# Mutational analysis of a minibinder designed against a bacterial glycosidase

Target, a bacterial glycosidase: MKLHRYKGNPILSPHPDHPWEDLAVFNPAAWYDEMSREVLLLYRAAESGPEYKCYFGLAKSKDGYHFERVSDQPVLSPSIEGFDGATIQDPRMIKMGDWFYVTYAGRHYPFGQFWIPEVRKKYVTPAECPECFPRYLRINATLTGLLLTRDFKTWIRAGWLTDPLLDDRDVILFPEKVNGKYVMMHRPLEWVGPEYGVEHASAWISFADDLMGFRQSKLLITNKYPWETAKLGVNIPPIKTGHGWLTIYHAVGPDKHYRLGAVLLDLDDPSIVRHRTPDWLMQPETDYEIEGYYRGVCFPCGAVVIDGTLFVYYGGGDKYCAVATCDLEDLVQHLLRCPA

Starting minibinder: GIRRLFRRYIREDRRMLRYLLKFEAKKNPIARKIVKIMLRNVSKFNTARFVRRVYRRVRRLYRKNRGKLSPLMRRAVRYFLGFARYVILRLRR

Here is the predicted structure of the unmutated complex.
């Protein structure tokens, strides 16, 4: 069972006339509006400037394949004052009622370019931060926040969603409550070793009465197969099916490539993995997945179902947006034949 | 639980703030004022109403004066504001 790449990929490429997205456009969240029959992509964009700031852009499509940008400007920029003062990254979005809820990674310090003199004089580098400062400031850890919006024009930054003592990424909300509770999956880098029961960064699940009240987590997915030996994290908001909550995850193997797997979680208790693909659904193979800032990555942040077809939107090579599809029922039936 | 988590954060915040008072704010009256407000109040973060009041005061002073603050001071104030919001959101239930 493999995802099928769209022949017209990449579906979004860097735009040379837009300084905020002239380097890369990747790792898109997705939403399908059944009323208008449009797909929205909320995508991460990167500038070529020395700070390598990342922004969110918005694009839409009537067929899920051909996208047009909604604006020549970002729909959200890094804040000046928050944990996301330098970059906003890897959005995942769900809609509950009239509100979109967007989880996103941020850093208050420029990604990958803080050694450049012009950038460095604006910031204290992590290595220069006094030892008595909180760990988050000393290592420029990635935190995840929560955004709310109705229209992608007016935004509420709700603040830190994750524990500021953790580098916590791949934080995803379920699109609805399960048994009256909000559900979040996440991947904290520091939860490794004997006290956590895992050797590598793994995916965890948490339940809460309030969106900002997640406290306790249970291990959900850890490395199991040879292609998953370095680290792993969850990718898309789960899709509810008649047989379980379908989600896609990534794992990094010895070659440092990002490959995709899938799981079915129990409908009533999504902390239980019922089925898991033993082989990857997709691996980096094409020029738009190999060439770019990171060689060898397929990284989805959203998927939608249109007329029984699963559309998986993914970042390729940390430079492009692409799409791959499969028949949803075929994927579910394949998973039902897979072990836990 | 949540109370143990807040105590750990408060301890780290106080260490940072004492450093800033001693080494960054020595000859900067605005920085000294902001650090003293943060340091005097962080151990009293027990209700959302109180924490929100401190948050707004520090934010107002920071916005008015950020150009007079060192990069290290600006980083510390931005962290403190994020921490205060984190606490508010956990206390408002």
């Amino acid at each position: 069972m493999k995802l099928h790449r769209y022949k017209g990929n990449p579906i979004l490429s860097p735009h040379p006339d837009h300084p905020w997205e002239d380097l890369a456009v990747f790792n898109p969240a997705a939403w399908y509006d059944e009323m208008s029959r449009e797909v929205l992509l909320l995508y991460r964009a990167a500038e070529s400037g020395p700070e390598y700031k990342c922004y969110f852009g918005l694009a839409k499509s009537k067929d899920g394949y051909h996208f047009e940008r909604v604006s020549d400007q970002p729909v959200l920029s890094p804040s000046i004052e928050g944990f996301d003062g330098a970059t906003i990254q890897d959005p995942r979005m769900i809609k509950m009622g009239d509100w979109f809820y967007v989880t996103y990674a941020g850093r208050h310090y420029p990604f990958g370019q803080f050694w450049i003199p012009e950038v460095r004089k604006k910031y204290v580098t992590p290595a220069e931060c006094p030892e008595c400062f909180p760990r988050y400031l000393r290592i420029n850890a990635t935190l995840t926040g929560l955004l709310l919006t109705r229209d992608f024009k007016t935004w509420i930054r709700a603040g830190w969603l994750t524990d500021p003592l953790l580098d916590d990424r791949d934080v995803i909300l379920f699109p609805e409550k399960v048994n009256g509770k909000y559900v979040m999956m996440h991947r904290p880098l520091e939860w490794v070793g004997p006290e956590y029961g895992v050797e590598h960064a793994s995916a965890w699940i948490s339940f809460a009465d309030d969106l900002m009240g997640f406290r306790q987590s249970k291990l959900l997915i850890t490395n199991k197969y040879p292609w998953e030996t370095a680290k792993l994290g969850v990718n898309i908001p789960p899709i509810k099916t008649g047989h379980g909550w379908l989600t896609i995850y990534h794992a990094v193997g010895p070659d440092k490539h990002y490959r995709l797997g899938a799981v079915l979680l129990d409908l009533d208790d999504p902390s239980i993995v019922r089925h898991r693909t033993p082989d990857w659904l997709m691996q980096p193979e094409t020029d738009y997945e190999i060439e770019g800032y990171y060689r060898g990555v397929c990284f989805p942040c959203g998927a939608v179902v249109i007329d029984g077809t699963l559309f998986v939107y993914y970042g390729g090579g940390d430079k492009y947006c692409a799409v791959a599809t499969c028949d949803l029922e075929d994927l579910v039936q394949h998973l039902l034949r897979c072990p836990a | 639980g949540i109370r143990r988590l807040f105590r750990r954060y408060i301890r780290e915040d106080r260490r940072m703030l004492r450093y800033l008072l001693k080494f960054e704010a020595k000859k900067n009256p605005i920085a000294r004022k902001i650090v003293k407000i943060m340091l005097r109040n962080v151990s009293k973060f027990n209700t959302a109403r109180f924490v929100r009041r401190v948050y707004r005061r520090v934010r107002r002073l920071y916005r008015k004066n950020r150009g007079k603050l060192s990069p290290l001071m600006r980083r510390a104030v931005r962290y403190f504001l994020g921490f205060a919001r984190y606490v508010i959101l956990r206390l408002r239930r």

All structures and outcomes described here came from computational prediction, and none was measured.

## 1. p.Arg66Tyr

The p.Arg66Tyr mutation was predicted to be neutral relative to the starting design, which remained the reference. Arg66, in binder helix 3, only grazed target Ile80, and tyrosine made no lasting contact in its place. There was apparently little to lose here.

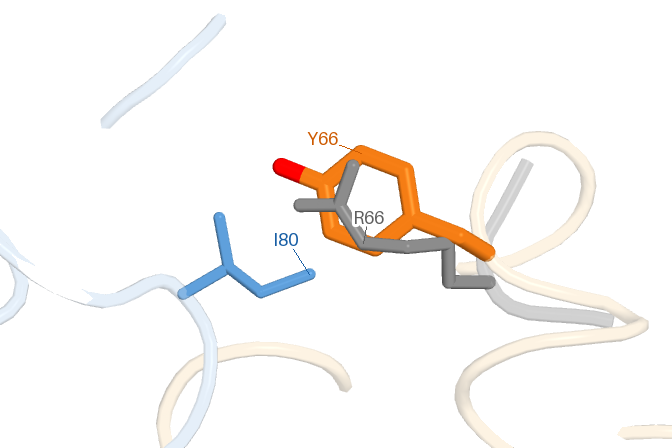
Binder p.Arg66Tyr beside target Ile80, with the old side chain in gray, the new one in orange and the target in blue. Only one of the repeated predictions is pictured each time, with dashes for its possible hydrogen bonds; some don't hold up in repeat predictions, and the text doesn't count them.

## 2. p.Pro71Asp

The p.Pro71Asp mutant ranked far lower and was discarded. Pro71, in binder helix 4, had lain lightly against target Lys122 and Val124, whereas the mutant could not be placed reliably on the target. Such faint contacts did not explain the size of the loss; proline may have mattered for the local backbone shape.

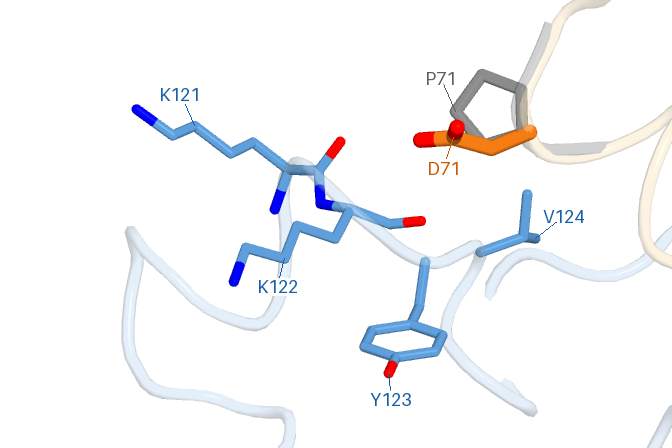
Binder p.Pro71Asp, overlaid on the reference pose, with target Lys121, Lys122, Tyr123 and Val124.

## 3. p.Tyr86Trp

Predicted affinity was essentially unchanged by p.Tyr86Trp, and the reference stood. Both aromatic residues at this helix 4 position packed against target Trp160 and Pro164. Tryptophan added a hydrogen bond to the backbone of target Thr162 without evident benefit, suggesting that the shared packing mattered more.

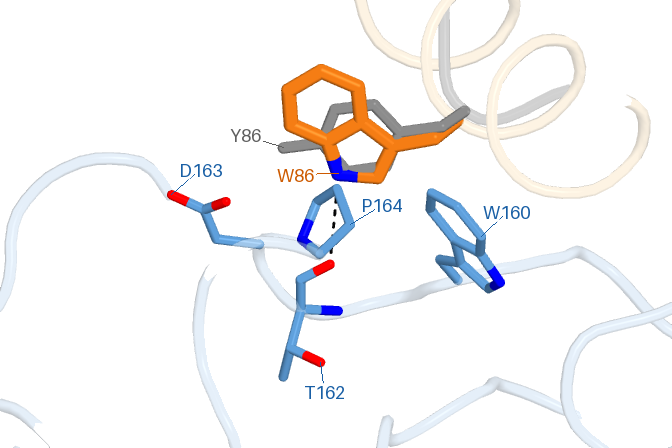
Binder p.Tyr86Trp with target Trp160, Thr162, Asp163 and Pro164.

## 4. p.Arg90Asn

The p.Arg90Asn mutation was predicted to be deleterious and was not kept. Arg90 had reached from binder helix 4 to hydrogen-bond with the backbone of target Met212. With asparagine, the modelled binding mode became uncertain, perhaps because the shorter side chain could not span that distance.

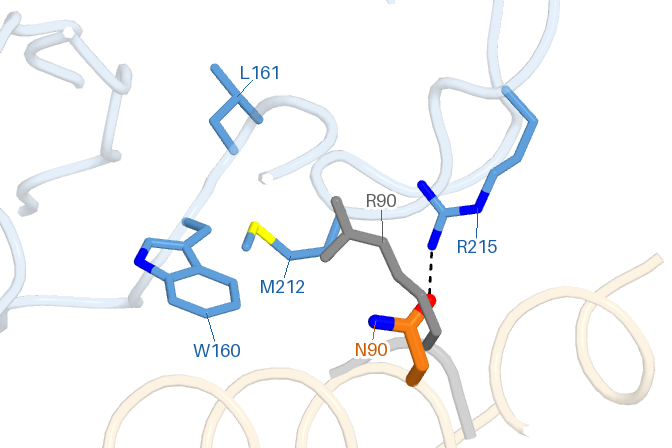
Binder p.Arg90Asn with target Trp160, Leu161, Met212 and Arg215.

## 5. p.Tyr19Phe

Predicted affinity fell with p.Tyr19Phe, so tyrosine was retained. In binder helix 1, Tyr19 had rested on target Pro130, Cys132 and Phe133, but the mutant gave no dependable model of the complex. Phenylalanine lacks only the hydroxyl, which had no identified hydrogen bond to the target, so the contacts left this result unexplained.

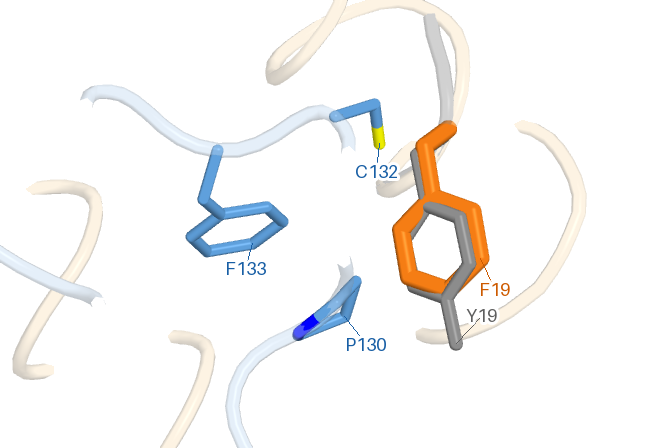
Binder p.Tyr19Phe, overlaid on the reference pose, with target Pro130, Cys132 and Phe133.

## 6. p.Gly82Ser, p.Arg85Val and p.Tyr86Phe

The mutant combining p.Gly82Ser, p.Arg85Val and p.Tyr86Phe ranked higher and became the reference. All three positions lay in binder helix 4. Where glycine had scarcely reached target Trp160, Ser82 packed against it and hydrogen-bonded to the backbone of target Phe83. Val85 gave up the arginine's hydrogen bond to the backbone of target Ala158, only brushing that residue and Gly159. Phe86 preserved the packing against target Trp160 and Pro164.

Elsewhere, binder Arg59 gained contact with target Glu81, binder Leu89 with target Ala158, and binder Arg90 formed a hydrogen bond to the backbone of target Trp160. A closer fit around Trp160 was a plausible explanation, although no single mutation could be credited.

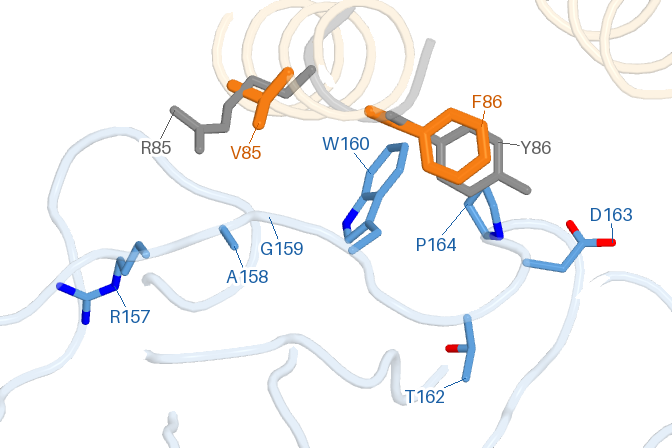
Binder p.Tyr86Phe and p.Arg85Val with target residues including Ala158, Gly159, Trp160 and Pro164.

## 7. p.Arg93Met

The p.Arg93Met mutant ranked level with the new reference and was not adopted. Arg93, at the binder's C terminus, had formed a salt bridge with target Asp210 while lying near the like-charged target Arg215. Methionine instead packed against target Asp210, Met212 and Gly213. The lost attraction may have been offset by this packing and by relief from repulsion.

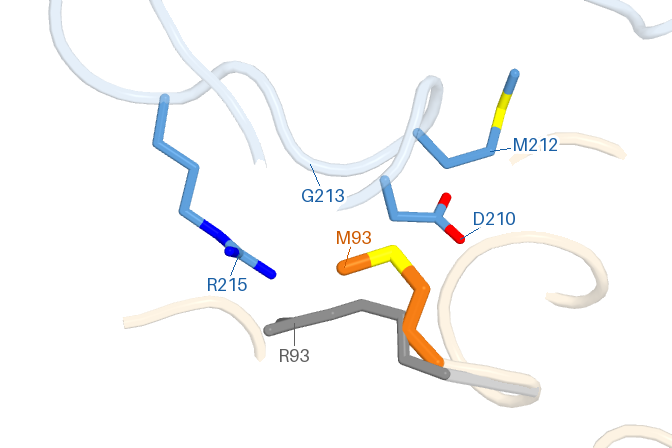
Binder p.Arg93Met with target Asp210, Met212, Gly213 and Arg215.

## 8. p.Leu20Tyr

The p.Leu20Tyr mutation was predicted to destabilize the complex severely and was rejected. Leu20 of binder helix 1 had made nonpolar contact with target Phe133, and no convincing arrangement emerged with tyrosine. The larger, more polar side chain may have fitted poorly against Phe133 or between the binder's own helices.

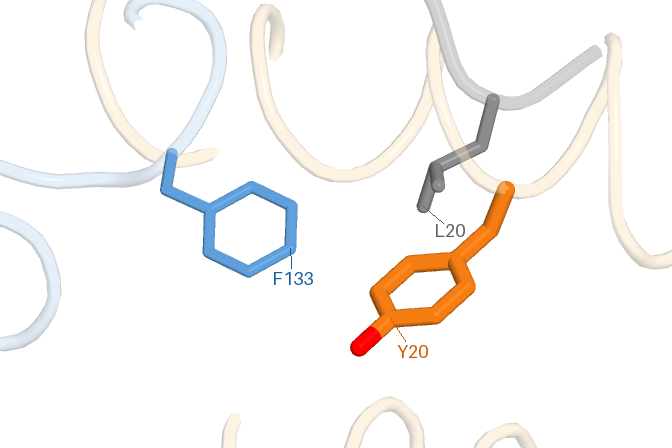
Binder p.Leu20Tyr with target Phe133.

## 9. p.Tyr9Leu

With p.Tyr9Leu, predicted affinity rose sharply, and this mutant became the reference. Tyr9, in binder helix 1, had hydrogen-bonded to target Asp163 and lain against Pro164 and Leu165. Leucine lost the hydrogen bond but kept the nonpolar contacts. In addition, binder Leu5 now packed against target Asp163 and Leu165, and binder Arg66 against target Ile80.

The smaller side chain may have let helix 1 settle more snugly on this patch. A surface hydrogen bond competes with water and can be worth less than improved packing.

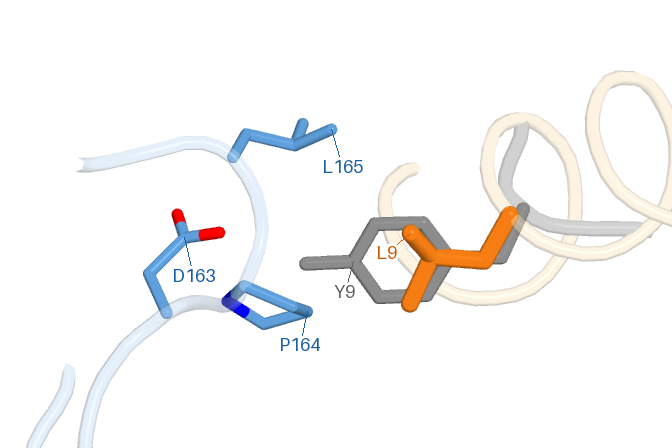
Binder p.Tyr9Leu with target Asp163, Pro164 and Leu165.

## 10. p.Leu89Arg

The p.Leu89Arg mutation was expected to hurt greatly and was dropped. Leu89, in binder helix 4, had sat against target Ala158 and Met212, whereas the mutant's position on the target was poorly defined. A charged group was probably costly to accommodate beside these nonpolar side chains.

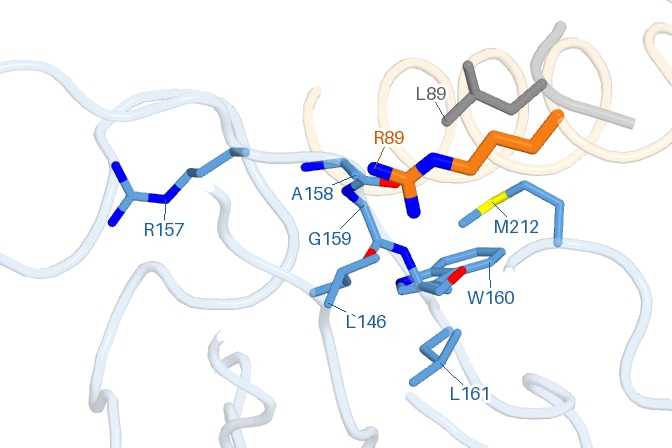
Binder p.Leu89Arg, overlaid on the reference pose, with target residues including Leu146, Ala158, Leu161 and Met212.

## 11. p.Leu5Lys

A neutral effect was predicted for p.Leu5Lys, leaving the reference in place. Lysine maintained the contacts of this helix 1 position with target Asp163 and Leu165 and added a salt bridge to Asp163. Meanwhile, binder Arg75 lost its hydrogen bond to the backbone of target Leu137. These changes may have cancelled, or each may have contributed little.

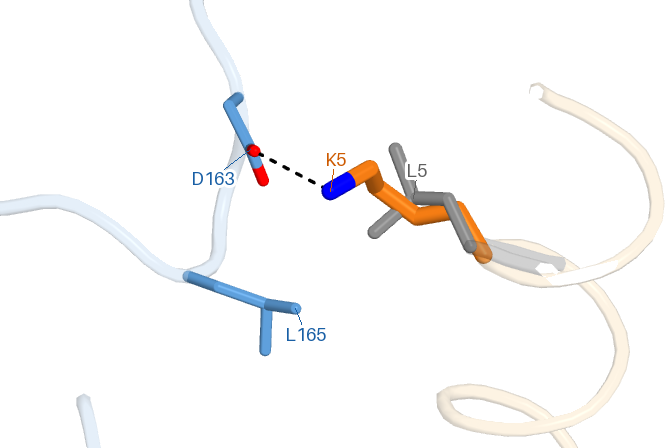
Binder p.Leu5Lys with target Asp163 and Leu165.

## 12. p.Arg78Gln, p.Leu89Phe and p.Arg93Tyr

Together, p.Arg78Gln, p.Leu89Phe and p.Arg93Tyr left the ranking about the same, and none was carried forward. In binder helix 4, Gln78 kept the contact with target Glu81 and the hydrogen bond to the backbone of target Ile80, but lost that to target Gly82. Binder Phe89 packed against target Ala158 and Met212 as leucine had.

At the binder's terminus, Tyr93 lost the salt bridge to target Asp210 and found no stable partner. The bond from binder Arg75 to the backbone of target Leu137 also disappeared. The lost polar contacts seemed dispensable, though opposing effects among the mutations could not be excluded.

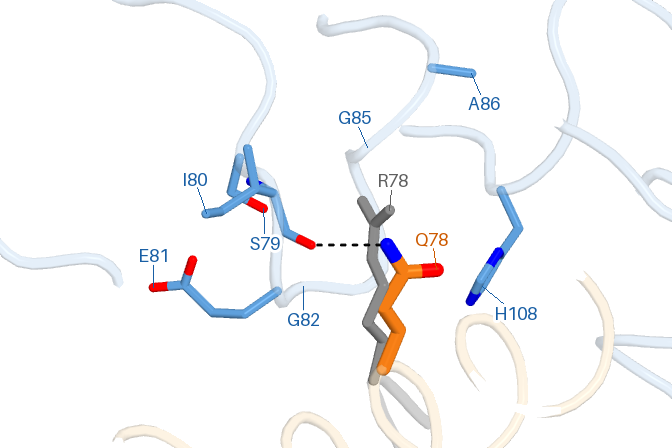
Binder p.Arg78Gln with target residues including Ile80, Glu81, Gly82 and His108.

## 13. p.Arg75Ser

The p.Arg75Ser mutation was predicted to be beneficial and was incorporated into the reference. From binder helix 4, Arg75 had packed against target His108, Tyr109, Val124 and Leu137, hydrogen-bonding to His108 and to the backbones of Val124 and Leu137. Serine made a more compact set of interactions: its hydroxyl bonded to target His108 and Tyr109, its backbone bonded to His108, and it packed against Tyr109.

A short polar residue may have satisfied this site without the cost of confining a long, flexible, charged side chain.

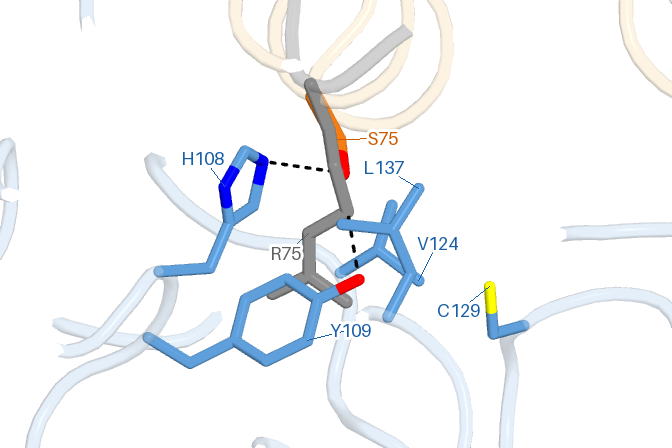
Binder p.Arg75Ser with target His108, Tyr109, Val124, Cys129 and Leu137.

## 14. p.Ser82Leu

Predicted affinity fell steeply with p.Ser82Leu, and serine was kept. Leucine at this helix 4 position packed against target Gly82, Phe83 and Trp160 but could not reproduce the serine's hydrogen bond to the backbone of target Phe83. In helix 3, binder Arg59 lost its packing and salt bridge with target Glu81, and binder Tyr62 switched its hydrogen bond from the backbone of target Ile80 to Glu81. The added bulk probably disturbed the seating of the neighbouring helix, compounding the loss of the hydroxyl.

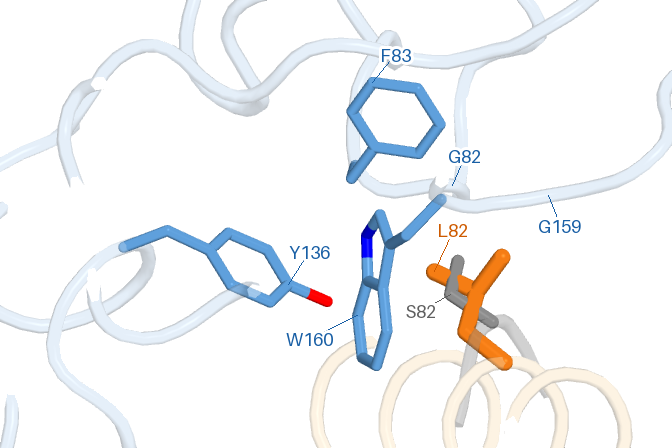
Binder p.Ser82Leu with target Gly82, Phe83, Tyr136, Gly159 and Trp160.

## 15. p.Gly1Glu

The p.Gly1Glu mutation was expected neither to help nor to hurt and was not retained. Whether glycine or glutamate, the binder's N-terminal residue made only glancing contact with target Arg215. No salt bridge formed despite the opposite charges, possibly because the chain end was mobile.

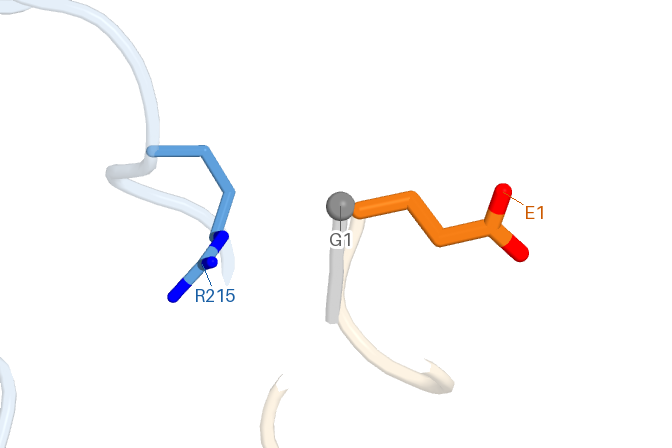
Binder p.Gly1Glu with target Arg215.

## 16. p.Leu89Met

The p.Leu89Met mutant ranked alongside the reference and did not replace it. Methionine in binder helix 4 contacted target Ala158 and Met212, as leucine did. Taken with the phenylalanine and arginine mutants, this suggested that nonpolar character mattered more here than exact shape.

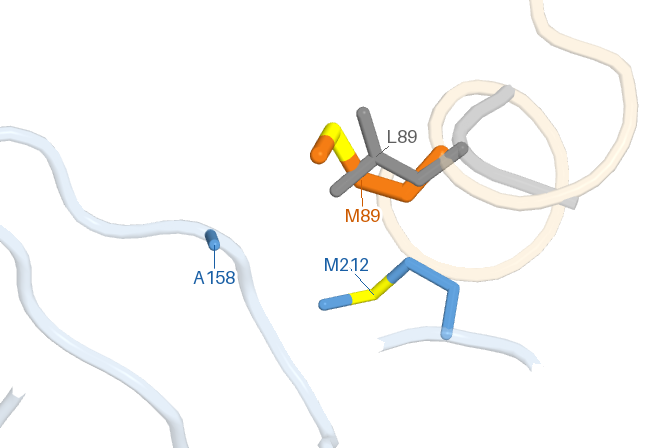
Binder p.Leu89Met with target Ala158 and Met212.

## Final design and predicted preferences of the target

The best design was mutant 13, which carried p.Tyr9Leu, p.Arg75Ser, p.Gly82Ser, p.Arg85Val and p.Tyr86Phe. It ranked far higher than the starting design, and its interface was predicted with confidence.

Final sequence: GIRRLFRRLIREDRRMLRYLLKFEAKKNPIARKIVKIMLRNVSKFNTARFVRRVYRRVRRLYRKNRGKLSPLMRSAVRYFLSFAVFVILRLRR

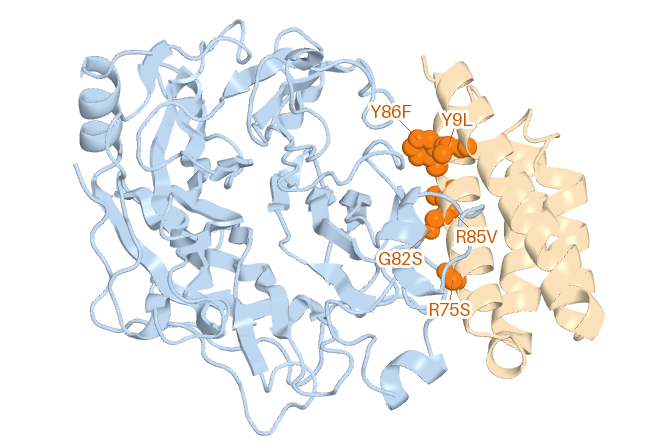
The whole final complex, with the target in pale blue, the binder in pale orange and side chains that differ from the start as orange spheres.

The predictions favored a largely nonpolar binding face built from helices 1 and 4. In helix 1, leucine was strongly preferred to tyrosine at position 9, against target Pro164 and Leu165, while binder Met16, Tyr19 and Leu20 joined Leu72 of helix 4 around target Phe133. The aromatic binder residues Tyr79, Phe83 and Phe86 gathered on target Trp160, and binder position 89 suited a hydrophobic side chain facing target Ala158 and Met212.

Small polar residues were favored at binder position 75, beside target His108 and Tyr109, and at position 82, beside the backbone of target Phe83, although the advantage of serine over glycine there was never isolated. Binder Arg90 bonded to the target backbone at Trp160, Leu161 and Met212. Binder Arg59 and Arg63, neither of which was mutated, formed salt bridges with target Glu81.

In the binder, the predictions argued against added bulk at positions 20 and 82, a positive charge at 89, aspartate in place of Pro71, shortening Arg90 to asparagine and removing the hydroxyl of Tyr19. Mutations at the termini and extra polar contacts from positions 5 and 86 brought no predicted gain.